Fitting an antibody Fv to a charged and aromatic surface of RimI

A surface that mixes charged and aromatic side chains sets a binder two chemical tasks at once. It must cover the rings and other nonpolar groups closely, and it must supply partners for the polar groups that it removes from water. The site considered here, on the ribosomal protein S18 acetylase RimI from Cognatishimia, is of this kind. All structures are modelled, so every effect on binding is a prediction and not a measurement.

Target sequence: MILQIRPAVASDVDETRDILTASQGHQPWLSRLRFWQSTRSYCDMMVRRGWVKVAVNSGHILGFLARDQQYIHALYVARDNRGQHIGHHLLRDAQMQEVALELCTAQSNAGAQRFYLREGFREIARSSGWQNDRQEPDIRYRWERGAL

Starting Fv: VH: EVKLHQSGAELVNPGASVKISCKAPGYTFTSYAMEWVKQRPGHGLEWIGEINLKSGYTNYNEKFKDKATFTADTSSNTAYMQLSSLTSDDSAVYYCAKQSPMYWGQGTTVTVSS VL: DIELTQSPSSMYASLGERVTITCKASQDIHQFLNWFQQKPGKSPKTLIYHTNLLHDGVPSRFSGSGSGQDYSLIISSLEFEDMGIYYCLQYFKDPTTFGGGTKLELK

Here is the predicted structure of the unmutated complex.
Amino acid sequence: MILQIRPAVASDVDETRDILTASQGHQPWLSRLRFWQSTRSYCDMMVRRGWVKVAVNSGHILGFLARDQQYIHALYVARDNRGQHIGHHLLRDAQMQEVALELCTAQSNAGAQRFYLREGFREIARSSGWQNDRQEPDIRYRWERGAL
Amino acid sequence: EVKLHQSGAELVNPGASVKISCKAPGYTFTSYAMEWVKQRPGHGLEWIGEINLKSGYTNYNEKFKDKATFTADTSSNTAYMQLSSLTSDDSAVYYCAKQSPMYWGQGTTVTVSS
Amino acid sequence: DIELTQSPSSMYASLGERVTITCKASQDIHQFLNWFQQKPGKSPKTLIYHTNLLHDGVPSRFSGSGSGQDYSLIISSLEFEDMGIYYCLQYFKDPTTFGGGTKLELK
Repeated sequence: MILQIRPAVASDVDETRDILTASQGHQPWLSRLRFWQSTRSYCDMMVRRGWVKVAVNSGHILGFLARDQQYIHALYVARDNRGQHIGHHLLRDAQMQEVALELCTAQSNAGAQRFYLREGFREIARSSGWQNDRQEPDIRYRWERGAL
Repeated sequence: EVKLHQSGAELVNPGASVKISCKAPGYTFTSYAMEWVKQRPGHGLEWIGEINLKSGYTNYNEKFKDKATFTADTSSNTAYMQLSSLTSDDSAVYYCAKQSPMYWGQGTTVTVSS
Repeated sequence: DIELTQSPSSMYASLGERVTITCKASQDIHQFLNWFQQKPGKSPKTLIYHTNLLHDGVPSRFSGSGSGQDYSLIISSLEFEDMGIYYCLQYFKDPTTFGGGTKLELK
């Protein structure tokens, strides 16, 4: 498989939305999206702001990562392409460009937690989710390049 | 350091138009959105809107949709904001700002003569 | 529109003092909050993005914290060059909105 990672463009919004929508059906804890008018408007915002890189093979988007500098807002892989290291390649692309990265994921998402720990992230905080109108407990992860 | 250079101060008559430029050397111009912000004493800072420099897609604050028009010239790495039908309420300092990472221009003072 | 209320509107502090400036949002903004500084006649300078991440080249004495509706900018030990006006901005929902500013002056 030849995987290309490139910045997203406006024509990528619908495929990015489809990947995120499929993930919502399997990840009911994705509470952040309820504060947006639609999944498409959320994806459109991320692409407009220049946050999104897409992983592409043969003209098809297999996954995407959205980040603002060191903060990762989203990382999703199309369900049929899991186990092909798409998430690793997207994250490694970000790790090559930043000296540190941070993100949050749900405490209920053991798969995401195992993935980020394997990728060299460490837990730096937990929250109950109730203090700040969040409805789901989360964990904050941080990765730092070579520096301790 | 990213440095955004805006065009110089403008003194204009009511009803006229003005076009402010924002030159963005030193990075890939089309990889980032450009924002525009208005600042007046006593009225704080107001977001006018943004332009995606690669697609040309614009997103305006509803307050400014009939006042401001964004364009860009990628060959010169320059973004533009045109303000139309100027009134004294349009007298302000106007900033461009690059998103992610966020860097600000030096500002352009527009004075609409009363 | 999401309203940001900064406190205090102005303050005096001594060199070496710990300074805390607050920004309260009218609704949950999910840490989509930046801090910037503006000195008279100068370009605004971004300090903090996404609540707590230090912008490139900003001294480590600056830090940010917060979640939900309540956010803070902290200067751990005030220096002479830290005089100016500090603003928060939110980018959770359009339109982007700004706090009213906090003027920081030395005693």

Binder residues carry the label HC (heavy chain) or LC (light chain), and unlabelled residues belong to the target. Numbering is sequential along each chain and follows no antibody scheme. In the starting model, HC E50 and LC D94 form salt bridges with R48, HC S100 hydrogen bonds to W51 and D68, and LC aromatic residues lie against F35, W51, Y71 and H73.

Trial 1 combines S to R at HC position 31 with F to R at LC position 92, and the variant is predicted to be a severely compromised binder. HC S31 only grazes G50, while LC F92 rests on F35. The variant cannot be placed reliably on the target, and the trial does not separate the two mutations.

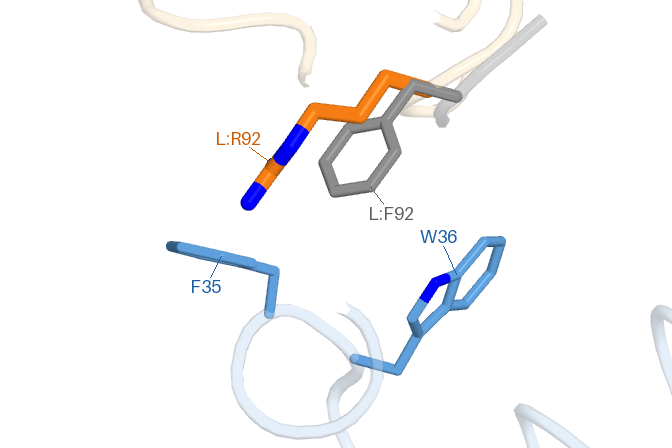
F to R at LC position 92, with the old side chain in gray, the new one in orange, and target F35 and W36 in blue. Each close-up shows one of several predicted models, with close polar atoms joined by dashes; the text counts only contacts that most of the models share.

In trial 2, judged against the starting design, Y to F at LC position 91 confers greatly diminished predicted binding. This CDR-L3 tyrosine lies against R49 and W51 and makes a backbone hydrogen bond to R49. Phenylalanine lacks only the hydroxyl yet yields no dependable complex, a result that these contacts do not explain.

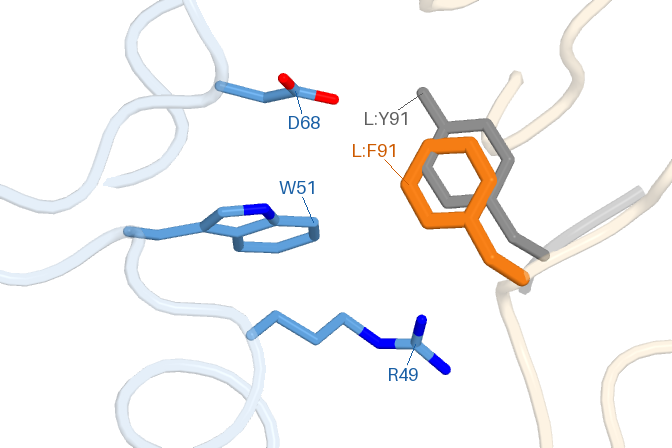
Y to F at LC position 91, with target R49, W51 and D68.

Trial 3 changes N to Q at HC position 59, which, if tested, is expected to come out ahead of the starting design. The CDR-H2 asparagine scarcely reaches R48, whereas glutamine settles against it, probably because of its extra methylene. Elsewhere, LC L53 gains contact with E102 and LC G68 loses a backbone hydrogen bond to N132. The mutation is carried forward.

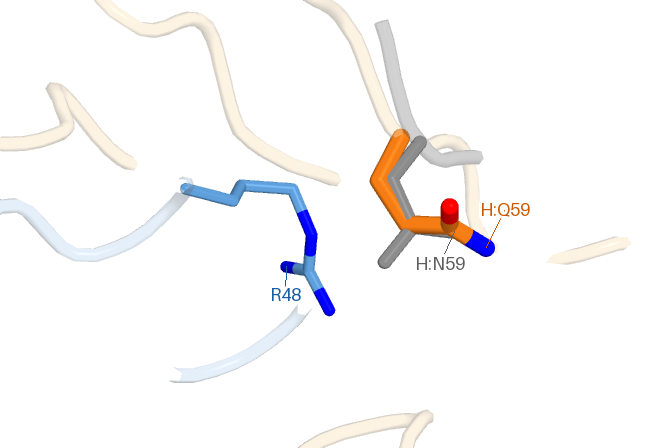
N to Q at HC position 59, with target R48.

In trial 4, the variant with S to R at HC position 100 is predicted to bind far less tightly than the best design so far. The CDR-H3 serine hydrogen bonds to W51 and D68, and arginine gives no credible bound arrangement. Its bulk presumably outweighs any attraction to the aspartate.

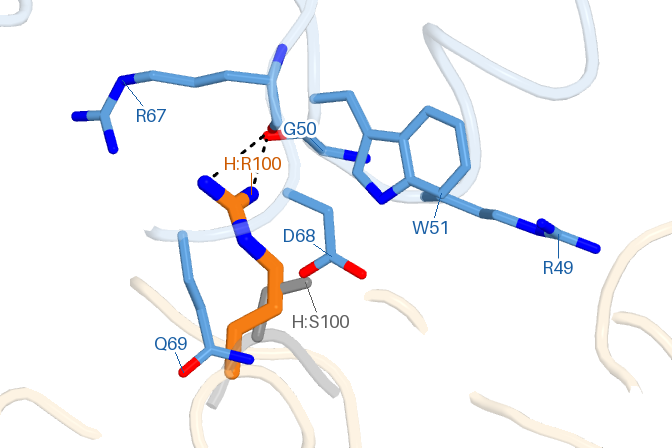
S to R at HC position 100, with target residues including W51, R67 and D68.

When trial 5 changes S to R at HC position 31 alone, predicted affinity falls sharply. The CDR-H1 serine brushes R49 and G50. Arginine reaches P7 and hydrogen bonds to the G50 backbone, but it also approaches the positive K53, and HC N52 loses its bond to the R48 backbone. Repulsion and rearrangement plausibly cancel the gains. This mutation could account for trial 1, although that does not clear its partner.

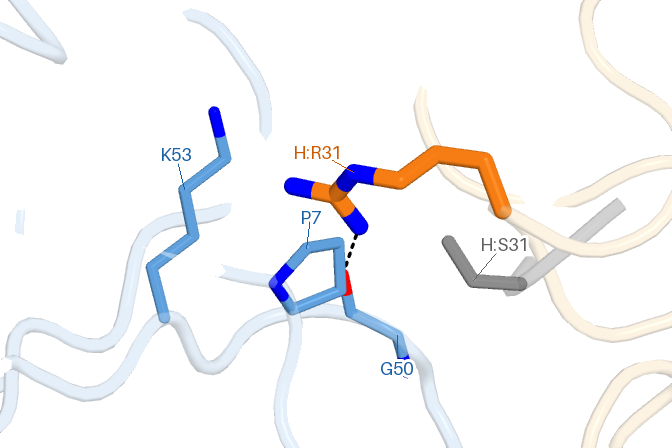
S to R at HC position 31, with target P7, G50 and K53.

In trial 6, L to I at LC position 53 seems unfavorable to predicted binding. The CDR-L2 leucine touches Q70, Y71 and E102, while isoleucine keeps only Q70 and Y71, and LC F92 parts from W36. Branching nearer the backbone may fit this surface less well, so leucine stays.

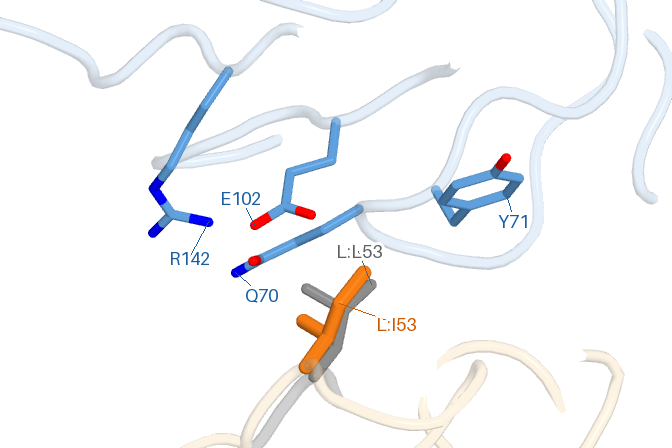
L to I at LC position 53, with target Q70, Y71, E102 and R142.

Trial 7 changes S to T at HC position 100, and the variant is modelled as a much weaker binder. Threonine presses against W51 and bonds to the R49 backbone, giving up the serine's hydrogen bonds to W51 and D68. Together with trial 4, this suggests a space so restricted that even an added methyl group misdirects the hydroxyl.

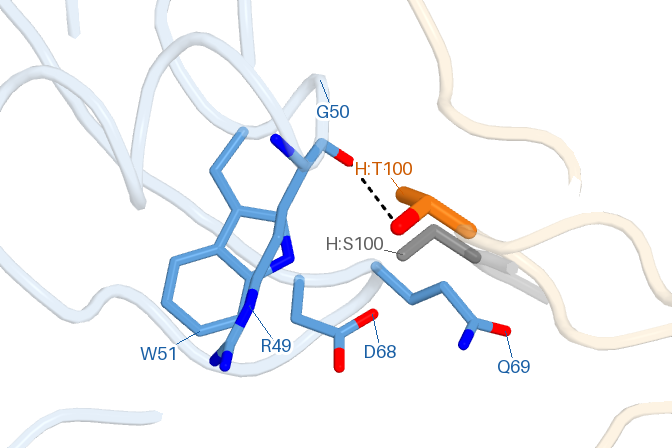
S to T at HC position 100, with target residues including R49, W51 and D68.

In trial 8, relative to the best design so far, Y to A at LC position 91 confers much poorer predicted binding. Alanine removes the ring that lies against R49 and W51, and no reliable complex emerges. Since phenylalanine also fares badly, the position appears to need the complete tyrosine.

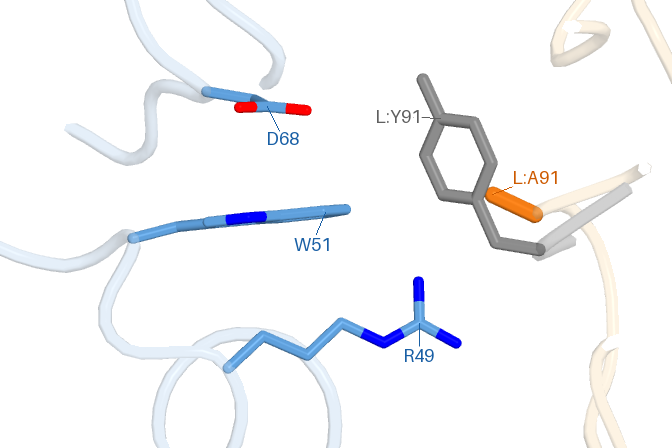
Y to A at LC position 91, overlaid on the earlier design's pose, with target R49, W51 and D68.

Trial 9 changes Y to L at HC position 57, which is expected to come out ahead of the best design so far. The CDR-H2 tyrosine lies on D44 and R48 and hydrogen bonds to D44. Leucine gives up that bond and fits against A10 and R48, while HC A33 meets R49. A compact nonpolar group may better suit the alanine and the arginine's hydrocarbon stem. The mutation is kept.

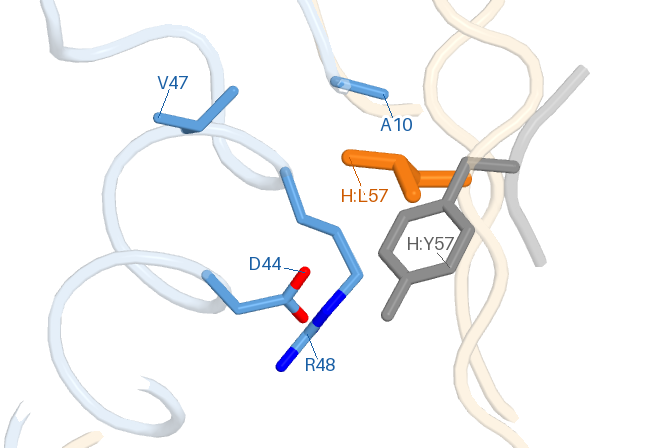
Y to L at HC position 57, with target A10, D44, V47 and R48.

In trial 10, the variant with D to S at LC position 94 is predicted to bind far less tightly than the best design so far. This CDR-L3 aspartate now forms salt bridges with both R48 and R49. The serine variant has no trustworthy placement, probably because a neutral hydroxyl cannot offset the adjacent positive charges.

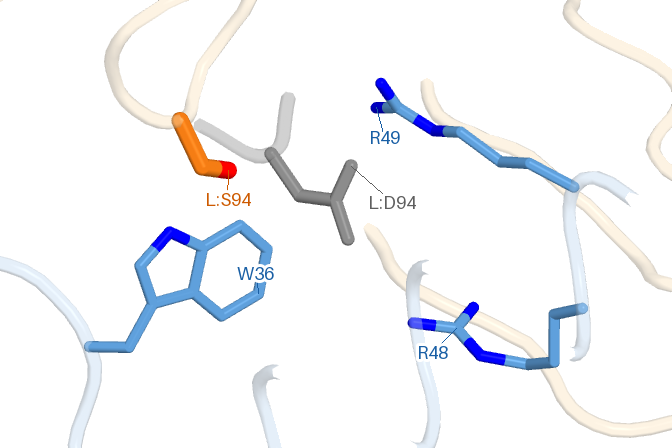
D to S at LC position 94, with target W36, R48 and R49.

When trial 11 changes Y to I at LC position 49, computed affinity drops steeply. Although a framework residue, the tyrosine rests on Q69 and hydrogen bonds to the Q70 backbone. Isoleucine has neither its reach nor its hydroxyl, which may be why the bound position becomes uncertain.

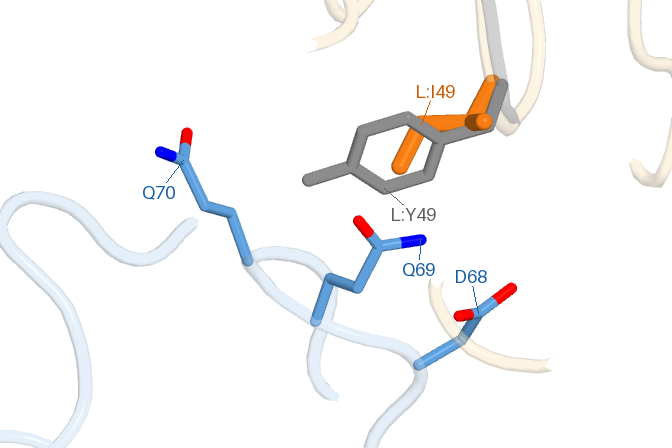
Y to I at LC position 49, overlaid on the earlier design's pose, with target D68, Q69 and Q70.

In trial 12, F to Q at LC position 32 seems largely inconsequential for predicted binding. The CDR-L1 phenylalanine touches W51 and H73, whereas glutamine retains only H73, and LC Y91 loses its packing against R49. The ring thus appears dispensable, but the mutation offers no clear gain and is not adopted.

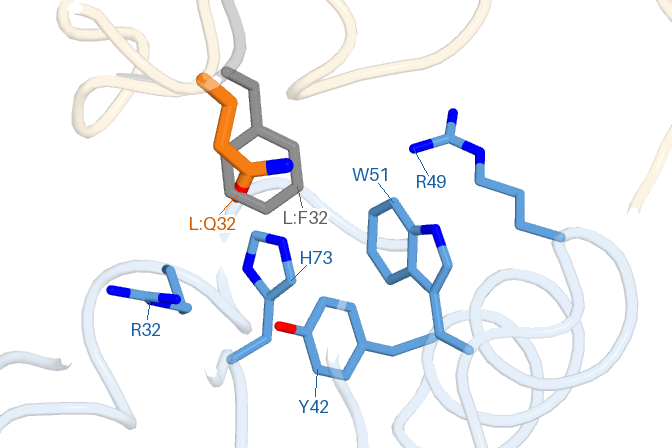
F to Q at LC position 32, with target residues including R49, W51 and H73.

Trial 13 changes L to R at LC position 53, giving a predicted binder that is badly compromised. Leucine at this stage lies on Q70 and Y71, and the arginine variant cannot be positioned with confidence. A long, charged side chain is probably a poor substitute for that nonpolar fit.

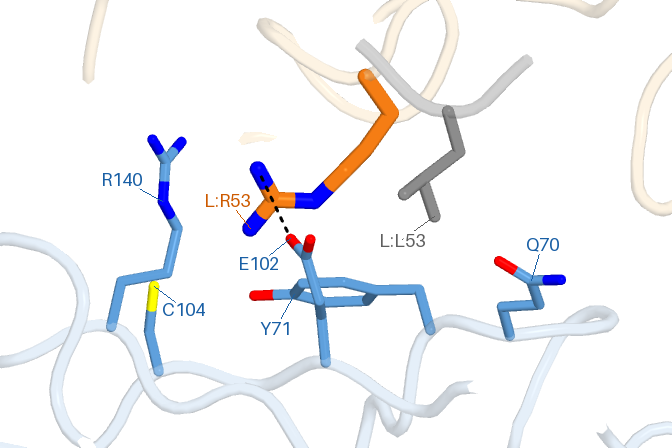
L to R at LC position 53, with target Q70, Y71, E102, C104 and R140.

In trial 14, judged against the best design so far, S to A at HC position 55 confers improved predicted binding. Serine hardly meets A10, but with alanine the two backbones form a hydrogen bond. Removing the hydroxyl may let CDR-H2 sit closer. New packing also appears between HC E50 and R49, HC L57 and D44, and LC F32 and R32. The alanine is retained.

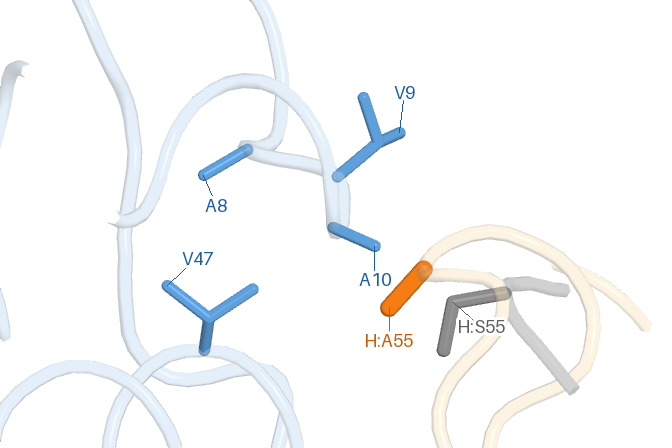
S to A at HC position 55, with target A8, V9, A10 and V47.

Trial 15 pairs A to M at HC position 55 with L to K at LC position 53, and if tested it is expected to fall far behind the best design so far. The alanine bonds to A10 through its backbone and the leucine touches Y71, while the variant gives no dependable complex. Crowding by methionine and the charge of lysine are both plausible causes, but neither is isolated.

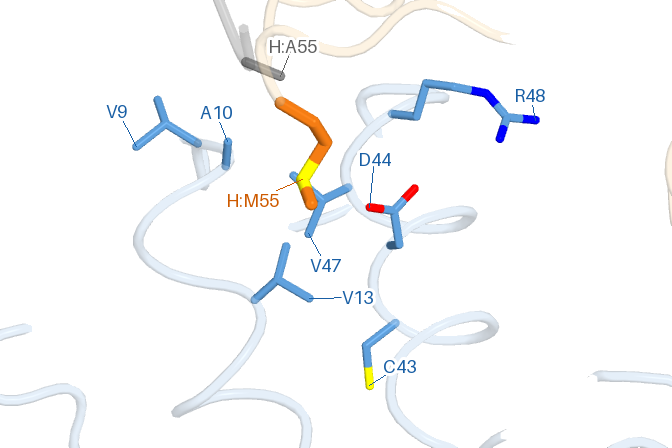
A to M at HC position 55, overlaid on the earlier design's pose, with target residues including A10, V13 and V47.

In trial 16, the variant with K to N at LC position 93 is predicted to bind less tightly than the best design so far. The CDR-L3 lysine skims F35 and W36, whereas asparagine hydrogen bonds to the F35 backbone and rests on W36. HC E50 loses contact with R49, but the local gains leave the decline poorly explained.

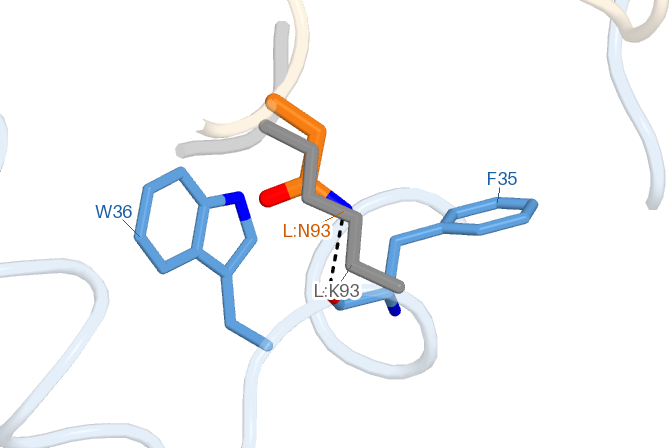
K to N at LC position 93, with target F35 and W36.

When trial 17 combines F to V at LC position 32 with K to R at LC position 93, predicted affinity rises. Valine keeps the contact with H73 and releases R32 and W51. Arginine bonds to the F35 backbone and lies against both F35 and W36, which lysine only skims. LC Y91 also gains a hydrogen bond to D68, suggesting a role for its hydroxyl. Neither mutation can be credited alone, and both are kept.

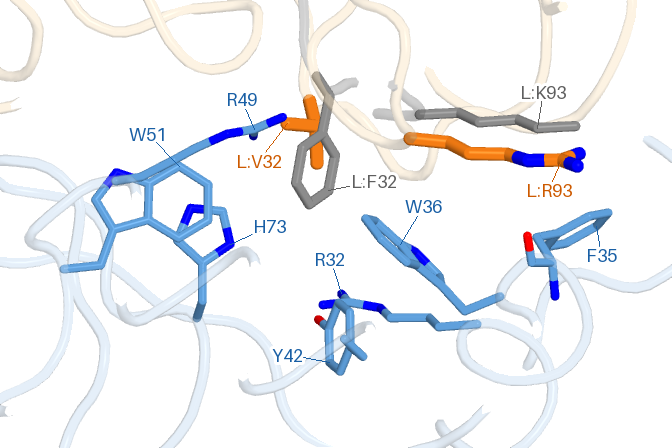
F to V at LC position 32 and K to R at LC position 93, with target residues including F35, W36, W51 and H73.

This design is the best overall, with a confidently modelled interface and far better predicted binding than the start. It carries HC A55, HC L57, HC Q59, LC V32 and LC R93.

Final Fv: VH: EVKLHQSGAELVNPGASVKISCKAPGYTFTSYAMEWVKQRPGHGLEWIGEINLKAGLTQYNEKFKDKATFTADTSSNTAYMQLSSLTSDDSAVYYCAKQSPMYWGQGTTVTVSS VL: DIELTQSPSSMYASLGERVTITCKASQDIHQVLNWFQQKPGKSPKTLIYHTNLLHDGVPSRFSGSGSGQDYSLIISSLEFEDMGIYYCLQYFRDPTTFGGGTKLELK

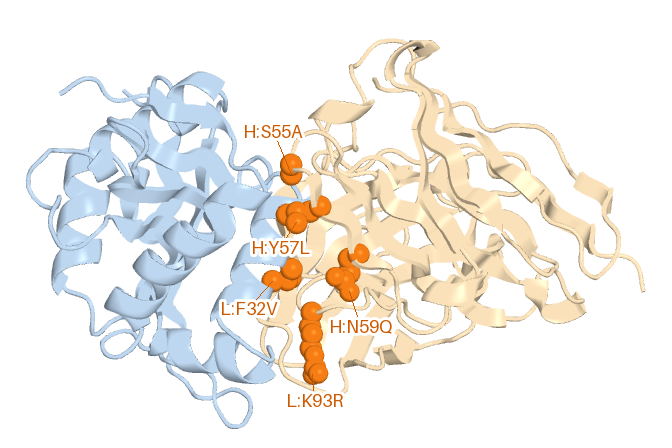
The whole final complex, with the target in pale blue, the binder in pale orange, and side chains that differ from the start as orange spheres.

The predictions favor a binder organized around R48, R49, W51 and D68. Acidic side chains at HC position 50 and LC position 94 meet the arginines, while a small serine at HC position 100 and a full tyrosine at LC position 91 engage W51 and D68. Along Q69 to Y71, the preferred residues are tyrosine at LC position 49 and leucine at LC position 53. Near A10 and R48, the models favor a close CDR-H2 fit, with small HC A55, nonpolar HC L57 and the longer amide of HC Q59. LC F92 covers F35, and LC R93 is favored beside it when accompanied by LC V32.

The predictions argue against enlarging HC S100, trimming either tyrosine, neutralizing LC D94, or placing arginine at HC position 31 or LC position 53. They also caution against counting a new hydrogen bond as a gain before considering its effect on the rest of the interface.